# Fitting a helical binder to a lysozyme inhibitor

How can helices grip a surface of strands and loops? Such a surface mixes nonpolar side chains, charges and backbone groups, and any polar group a binder covers needs a partner in place of water. Here a 66-residue minibinder faces that problem on a C-type lysozyme inhibitor domain-containing protein from an unclassified Stenotrophomonas. All structures and effects on binding are computed rather than measured, and may be mistaken.

Target, possibly one domain of the protein: MNEQERKGSSLGWAMLFLPVLIAGCSFSPKAVLELKPSVARECDTPVETSVYWDVSPLGLKNATLEISDVGAPSKFWHAGDERGTAEAPAWARDGYTVTLLSANGVVLARRTLTTIACE

Starting binder: NDKEYEDYLQEEIFFESLASLAKSIIRDKGSPQYAINYLLIVAARNPDDKPLIRAIIRLLIILLSQ

Here is the predicted structure of the unmutated complex.
Amino acid sequence: MNEQERKGSSLGWAMLFLPVLIAGCSFSPKAVLELKPSVARECDTPVETSVYWDVSPLGLKNATLEISDVGAPSKFWHAGDERGTAEAPAWARDGYTVTLLSANGVVLARRTLTTIACE
Amino acid sequence: NDKEYEDYLQEEIFFESLASLAKSIIRDKGSPQYAINYLLIVAARNPDDKPLIRAIIRLLIILLSQ
């Protein structure tokens, strides 16, 4: 009698927590960074690119974009609010990388243009 | 002089972008010191980008004058 009531009560408590643990898919909010195009033909480079960012999932109100070529340090390109777009002239070649940062200099995301051979 | 005109346009583009960001940081953090610190970091990371450095200097003068 006491053993069954204790078992039932403990099991009921544990079962309430168990569905939460199982149903709780790990969700880490991430910044959004899109680079278009992300793939280009090598012979068409350098290409114009468009970037979209959104840092609001992290609760941030502003962000910056840096750009780098292969083997070069990144440099400042653009700054804005929590979300937006920016367009760049035709300067992107293979390995061109856009880096999204918080105002504190924390890297939030990176996107890299890759190329495929012509022919 | 086409290069001089392009540098001027780039400086103004940088200035507008960084001014908007500085206002956002000040609104979020409540003090121009955070915006000043950010601008100094950008300048230190990009010492050879003359249009960028000129835009930063103009903004720093404004923020430090307050």
């Amino acid at each position: 009698m006491n053993e069954q009531e204790r078992k039932g009560s403990s099991l009921g408590w544990a079962m309430l927590f168990l569905p939460v643990l199982i149903a709780g898919c790990s969700f880490s909010p991430k910044a959004v960074l899109e680079l278009k195009p992300s793939v280009a033909r090598e012979c068409d480079t350098p290409v114009e690119t468009s970037v979209y960012w959104d840092v609001s999932p992290l609760g941030l109100k502003n962000a910056t974009l840096e750009i780098s070529d292969v083997g070069a340090p990144s440099k400042f390109w653009h700054a804005g609010d929590e979300r937006g777009t920016a367009e760049a002239p035709a300067w992107a070649r293979d390995g061109y990388t856009v880096t999204l940062l918080s105002a504190n200099g924390v890297v939030l995301a990176r996107r890299t243009l890759t190329t495929i051979a012509c022919e | 002089n086409d290069k001089e005109y392009e540098d001027y346009l780039q400086e103004e583009i940088f200035f507008e972008s960084l001014a908007s960001l500085a206002k956002s940081i000040i609104r979020d953090k409540g003090s121009p010191q955070y915006a000043i610190n950010y601008l100094l970091i950008v300048a230190a990371r990009n010492p050879d980008d003359k249009p960028l450095i000129r835009a930063i200097i103009r903004l720093l003068i404004i923020l430090l004058s307050q």

Each mutant carries replacements in the binder and is compared with the baseline, the best design so far.

## Along the first two helices

What does Ile25Thr do in helix 1? The calculation disfavors it. Threonine is smaller and more polar, but neither design has a reliable placement on the target, so contacts offer no explanation.

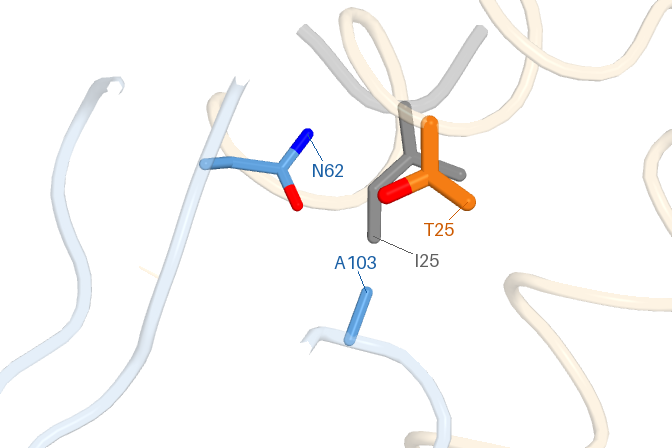
Ile25Thr near target Asn62 and Ala103, with the old side chain gray, the new one orange and target residues blue. Throughout, dashed lines are the polar contacts of just the one model drawn; the text goes by what most predictions agree on, which may be fewer bonds.

Does Glu4Gln, which removes a charge early in helix 1, matter? The calculation is indifferent. The binding position remains uncertain, and Glu4 stays.

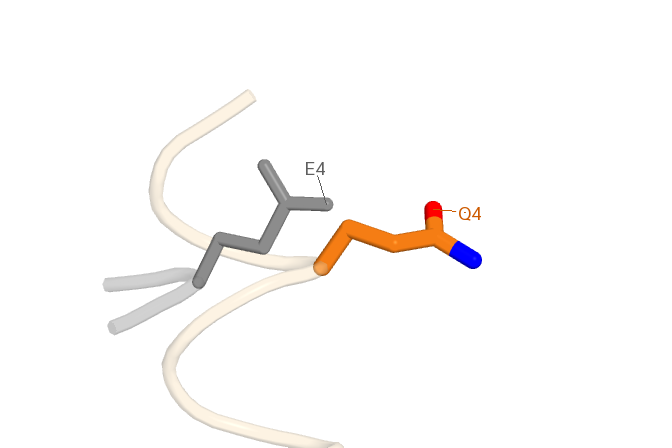
Glu4Gln, with no target residue near enough to draw.

How does Leu18Met fare in the same helix? It is disfavored. A branched side chain becomes a more flexible one, with no dependable contacts before or after to interpret.

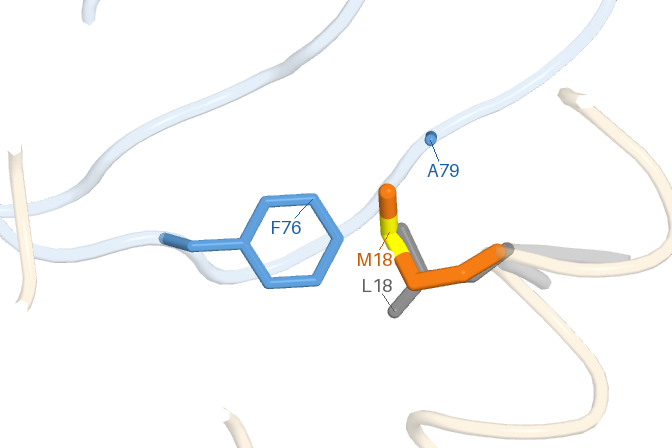
Leu18Met beside target Phe76 and Ala79.

What about Leu18Trp and Ser24Arg in helix 1, together with Tyr38Phe in helix 2? The calculation disfavors the combination. The binder still finds no definite position, and no single replacement can be blamed.

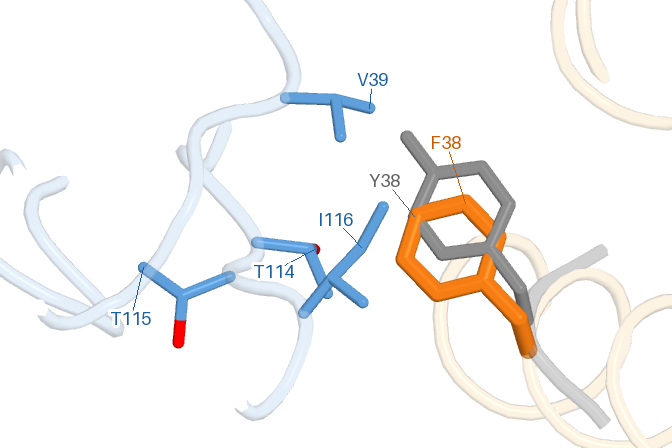
Tyr38Phe near target Val39, Thr114, Thr115 and Ile116, with the old binder laid onto the new pose.

Does the extra methylene of Asp28Glu in helix 1 make a difference? This mutant is favored and becomes the baseline. The previously unplaced binder now settles with Glu28 against target Lys61 and hydrogen-bonded to target Asn62. Longer reach plausibly brings its carboxylate to this polar loop.

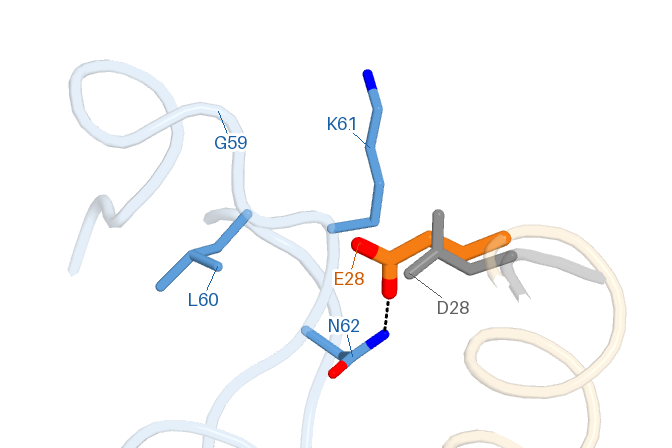
Asp28Glu beside target Gly59, Leu60, Lys61 and Asn62.

## The middle of helix 1 and its surroundings

What follows from combining Lys3Glu and Leu21Ser in helix 1 with Pro51Val in helix 3? The calculation strongly favors the set, and all three carry forward. Leu21 rested against target Asn62 and Ala79, whereas Ser21 only grazes those residues and Gly80. Binder Ile25 now meets target Asn62, and binder Arg45 meets target Leu101.

A smaller residue may let the helix seat better. Positions 3 and 51 make no lasting target contact in either design, but removing proline could steady helix 3, so the credit cannot be divided.

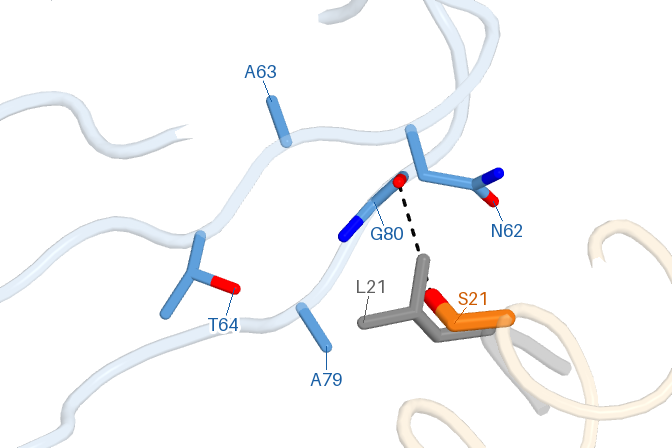
Leu21Ser among target Asn62, Ala63, Thr64, Ala79 and Gly80.

How does the design respond to Ile13Glu in helix 1? The replacement is favored and kept. Neither side chain touches the target consistently. Binder Ser17 gains contact with target His78, while binder Ser24 loses a hydrogen bond to target Asn62 and binder Arg45 leaves target Leu101. The benefit seems indirect, perhaps because glutamate suits an exposed position.

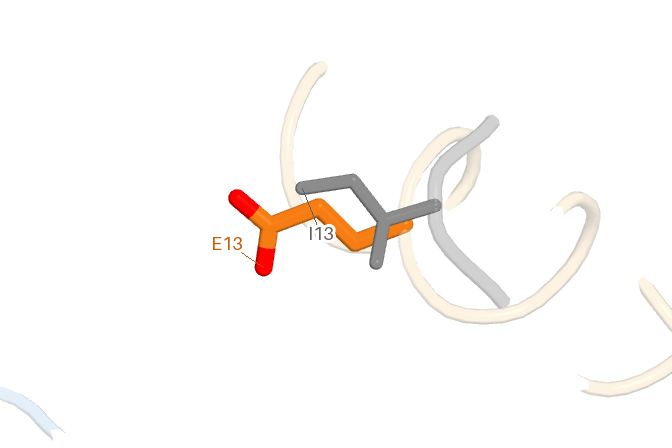
Ile13Glu, with no target residue close enough to show.

And Ser20Lys, two turns along? The calculation favors it, making it the new baseline. Serine brushes target Asp81, and lysine brushes both Gly80 and Asp81, while binder Ser24 comes to rest against that aspartate. Attraction between opposite charges may help, although no salt bridge is modelled.

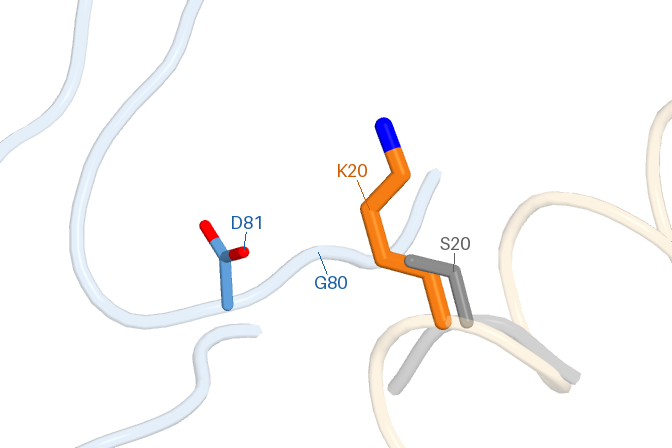
Ser20Lys near target Gly80 and Asp81.

What happens when Ser17Ala removes a hydroxyl from helix 1? The mutant is strongly disfavored. Ser17 lies against target His78 and Ala79 and hydrogen-bonds to the Ala79 backbone, but alanine only skims them. Binder Ser21 also loses contacts it has in this baseline: a hydrogen bond to target Asn62 and packing against target Ala79 and Gly80. The hydroxyl appears to align this stretch of helix.

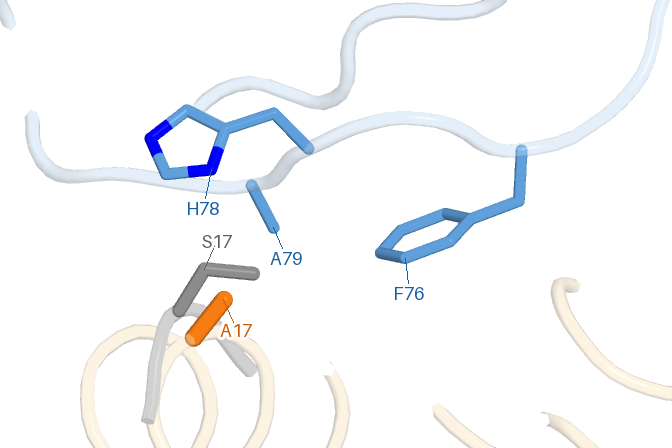
Ser17Ala beside target Phe76, His78 and Ala79.

## Across the target's strands

How is Leu52Lys received in helix 3? The calculation disfavors it by a wide margin. Leu52 sits against target Phe76, and with lysine the binder has no reliable placement. A charge is probably costly beside this nonpolar ring.

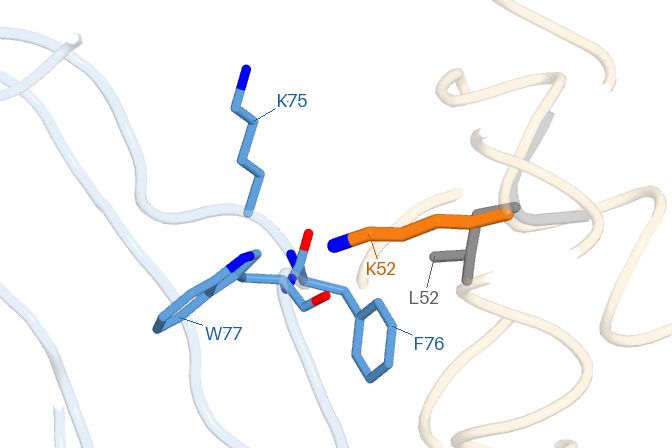
Leu52Lys near target Lys75, Phe76 and Trp77, with the mutant laid onto the earlier design's pose.

What comes of putting a ring on helix 2 with Arg45Phe? It is heavily disfavored. Arginine forms a salt bridge with target Glu66, whereas phenylalanine meets target Val107, Leu108 and Ala109 in a different binding arrangement. Those nonpolar contacts apparently cannot make up for the charge pair and the original fit.

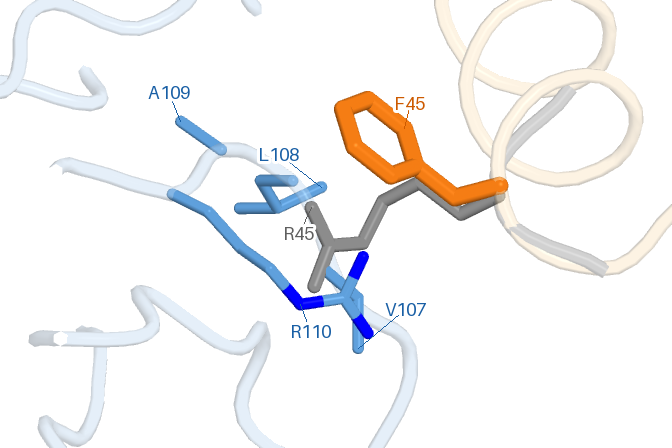
Arg45Phe near target Val107, Leu108, Ala109 and Arg110, with the old binder laid onto the new pose.

What if Phe14Gln takes a ring off helix 1? The calculation strongly disfavors this. Both side chains contact target Phe76, so contact alone does not explain the result. A polar amide may simply be a poorer partner for that ring than another aromatic.

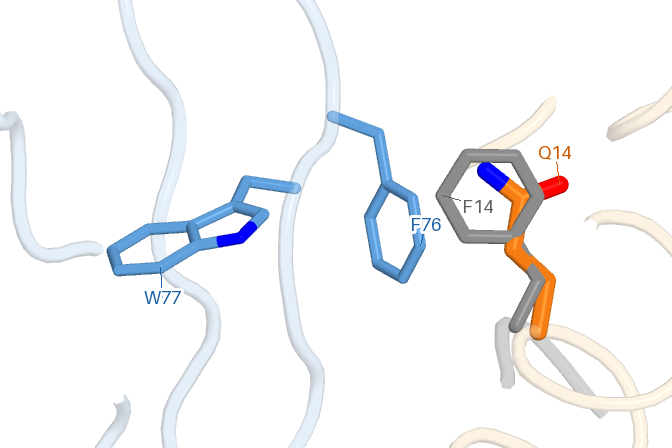
Phe14Gln beside target Phe76 and Trp77.

How does Asn46Gln, a longer amide in the loop after helix 2, compare? It is sharply disfavored. Asn46 touches target Phe76 and hydrogen-bonds to its backbone. Glutamine keeps both interactions, adding hydrogen bonds to target Glu66 and the Ser74 backbone, plus contact with target Lys75. Binder Tyr38 and Arg45 gain packing against target Thr64 and Leu101, respectively.

However, binder Ser17 leaves target His78, and binder Ser21 loses its bond to target Asn62 and its contact with target Ala79. The local gains seem to come at the expense of helix 1.

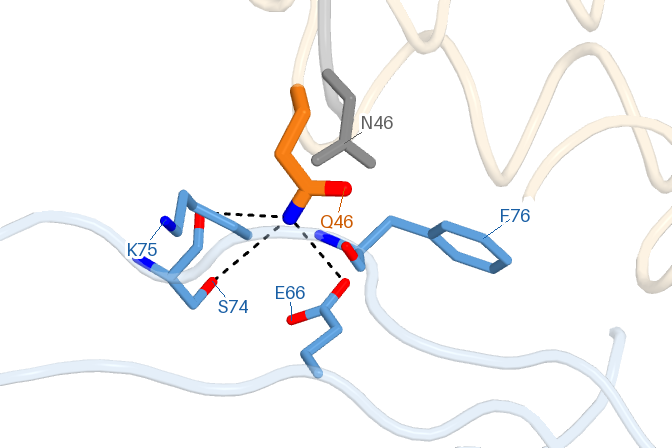
Asn46Gln among target Glu66, Ser74, Lys75 and Phe76.

Does Arg45Tyr, with its hydroxyl-bearing ring, suit helix 2? The calculation strongly disfavors it. As with phenylalanine, the salt bridge to target Glu66 disappears and the binder shifts, setting the ring on target Val107, Leu108 and Ala109. Both results suggest that the charge pair helps orient the binder.

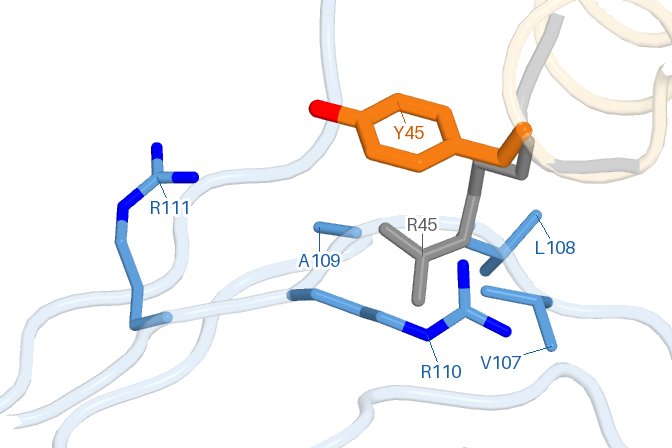
Arg45Tyr near target Val107 through Arg111, with the old binder laid onto the new pose.

## The helical binding face

What is the joint effect of Leu18Met and Lys20Gln in helix 1 and Ile41Val in helix 2? Together they are strongly disfavored. Position 18 still contacts target Phe76 and position 41 target Asn104, but Gln20 loses lysine's light touch on target Gly80 and Asp81.

Binder Tyr38 and Arg45 gain packing against target Thr64 and Leu101. Meanwhile binder Ser17 loses target His78 and its bond to the Ala79 backbone, and binder Ser21 loses its bond to target Asn62. Disturbing these serines may explain the outcome, though no one replacement can be singled out.

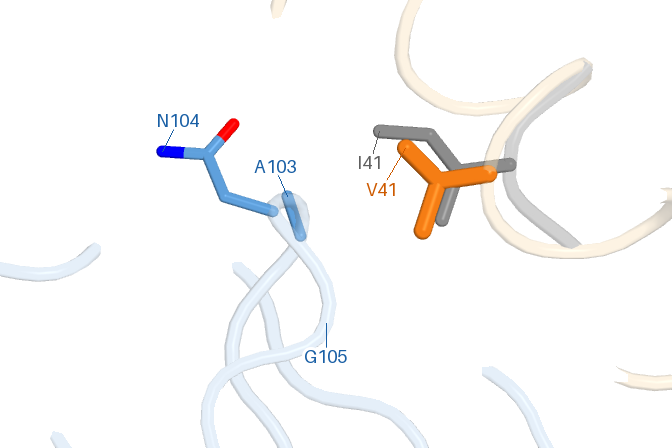
Ile41Val beside target Ala103, Asn104 and Gly105.

Where does Ser21Arg leave the design? The calculation heavily disfavors it. Serine nestles against target Ala79 and Gly80, hydrogen-bonding to target Asn62 and the Gly80 backbone. With arginine, the binding position becomes uncertain. The space probably suits a small residue, consistent with the earlier mutant that removed leucine here.

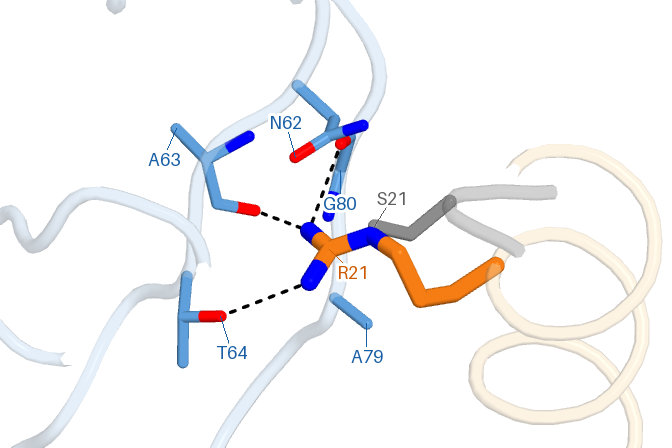
Ser21Arg among target Asn62, Ala63, Thr64, Ala79 and Gly80.

Does trimming a carbon with Ile25Val matter? It is neither favored nor disfavored, so Ile25 stays. Both side chains lean on target Asn62. The earlier threonine result may therefore reflect polarity more than size, although it comes from a different baseline.

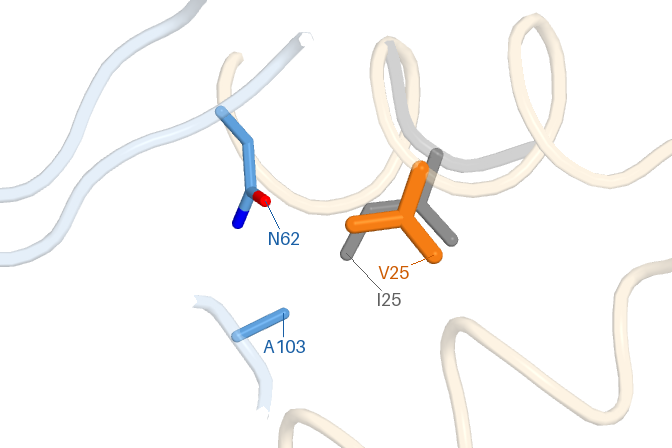
Ile25Val near target Asn62 and Ala103.

How does Phe14Leu fare, exchanging one nonpolar side chain for another? It is strongly disfavored by the calculation. Phe14 rests on target Phe76, while the leucine mutant has no dependable placement. Taken with glutamine, this suggests that the ring's size and flat shape matter.

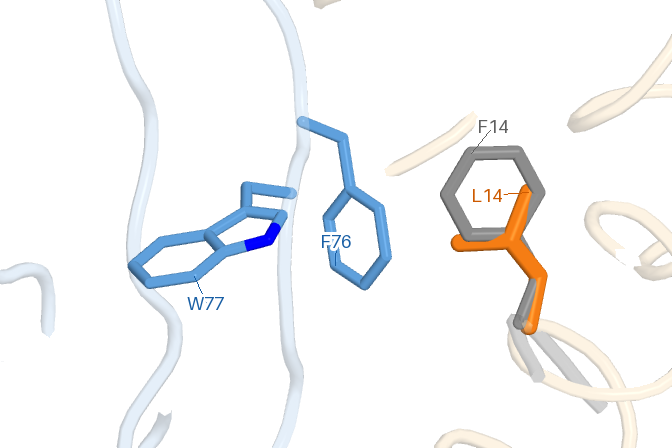
Phe14Leu beside target Phe76 and Trp77.

## The whole interface

The best design carries Lys3Glu, Ile13Glu, Ser20Lys, Leu21Ser, Asp28Glu and Pro51Val. The calculation strongly favors it over the start and predicts its interface with confidence.

Final binder: NDEEYEDYLQEEEFFESLAKSAKSIIREKGSPQYAINYLLIVAARNPDDKVLIRAIIRLLIILLSQ

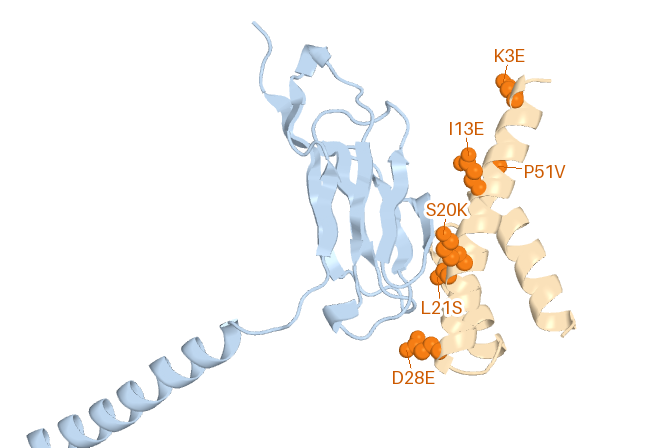
The final complex, with the target pale blue, the binder pale orange and side chains that differ from the start as orange spheres.

The predictions favor surrounding target Phe76 with nonpolar binder residues: an aromatic Phe14 alongside Leu18, Val42 and Leu52. They favor small hydroxyl side chains at binder positions 17 and 21, which bond to the target backbone at Ala79 and Gly80. Binder Arg45 supplies the charge opposite target Glu66, and binder Asn46 a short amide for the target Phe76 backbone.

At the rim, they favor binder Glu28 by target Lys61 and binder Lys20 near target Asp81, with either isoleucine or valine at position 25. They disfavor bulk at 21, lysine at 52, a ring at 45 and loss of the ring at 14, as well as new contacts gained at the cost of those made by the binder's Ser17 and Ser21.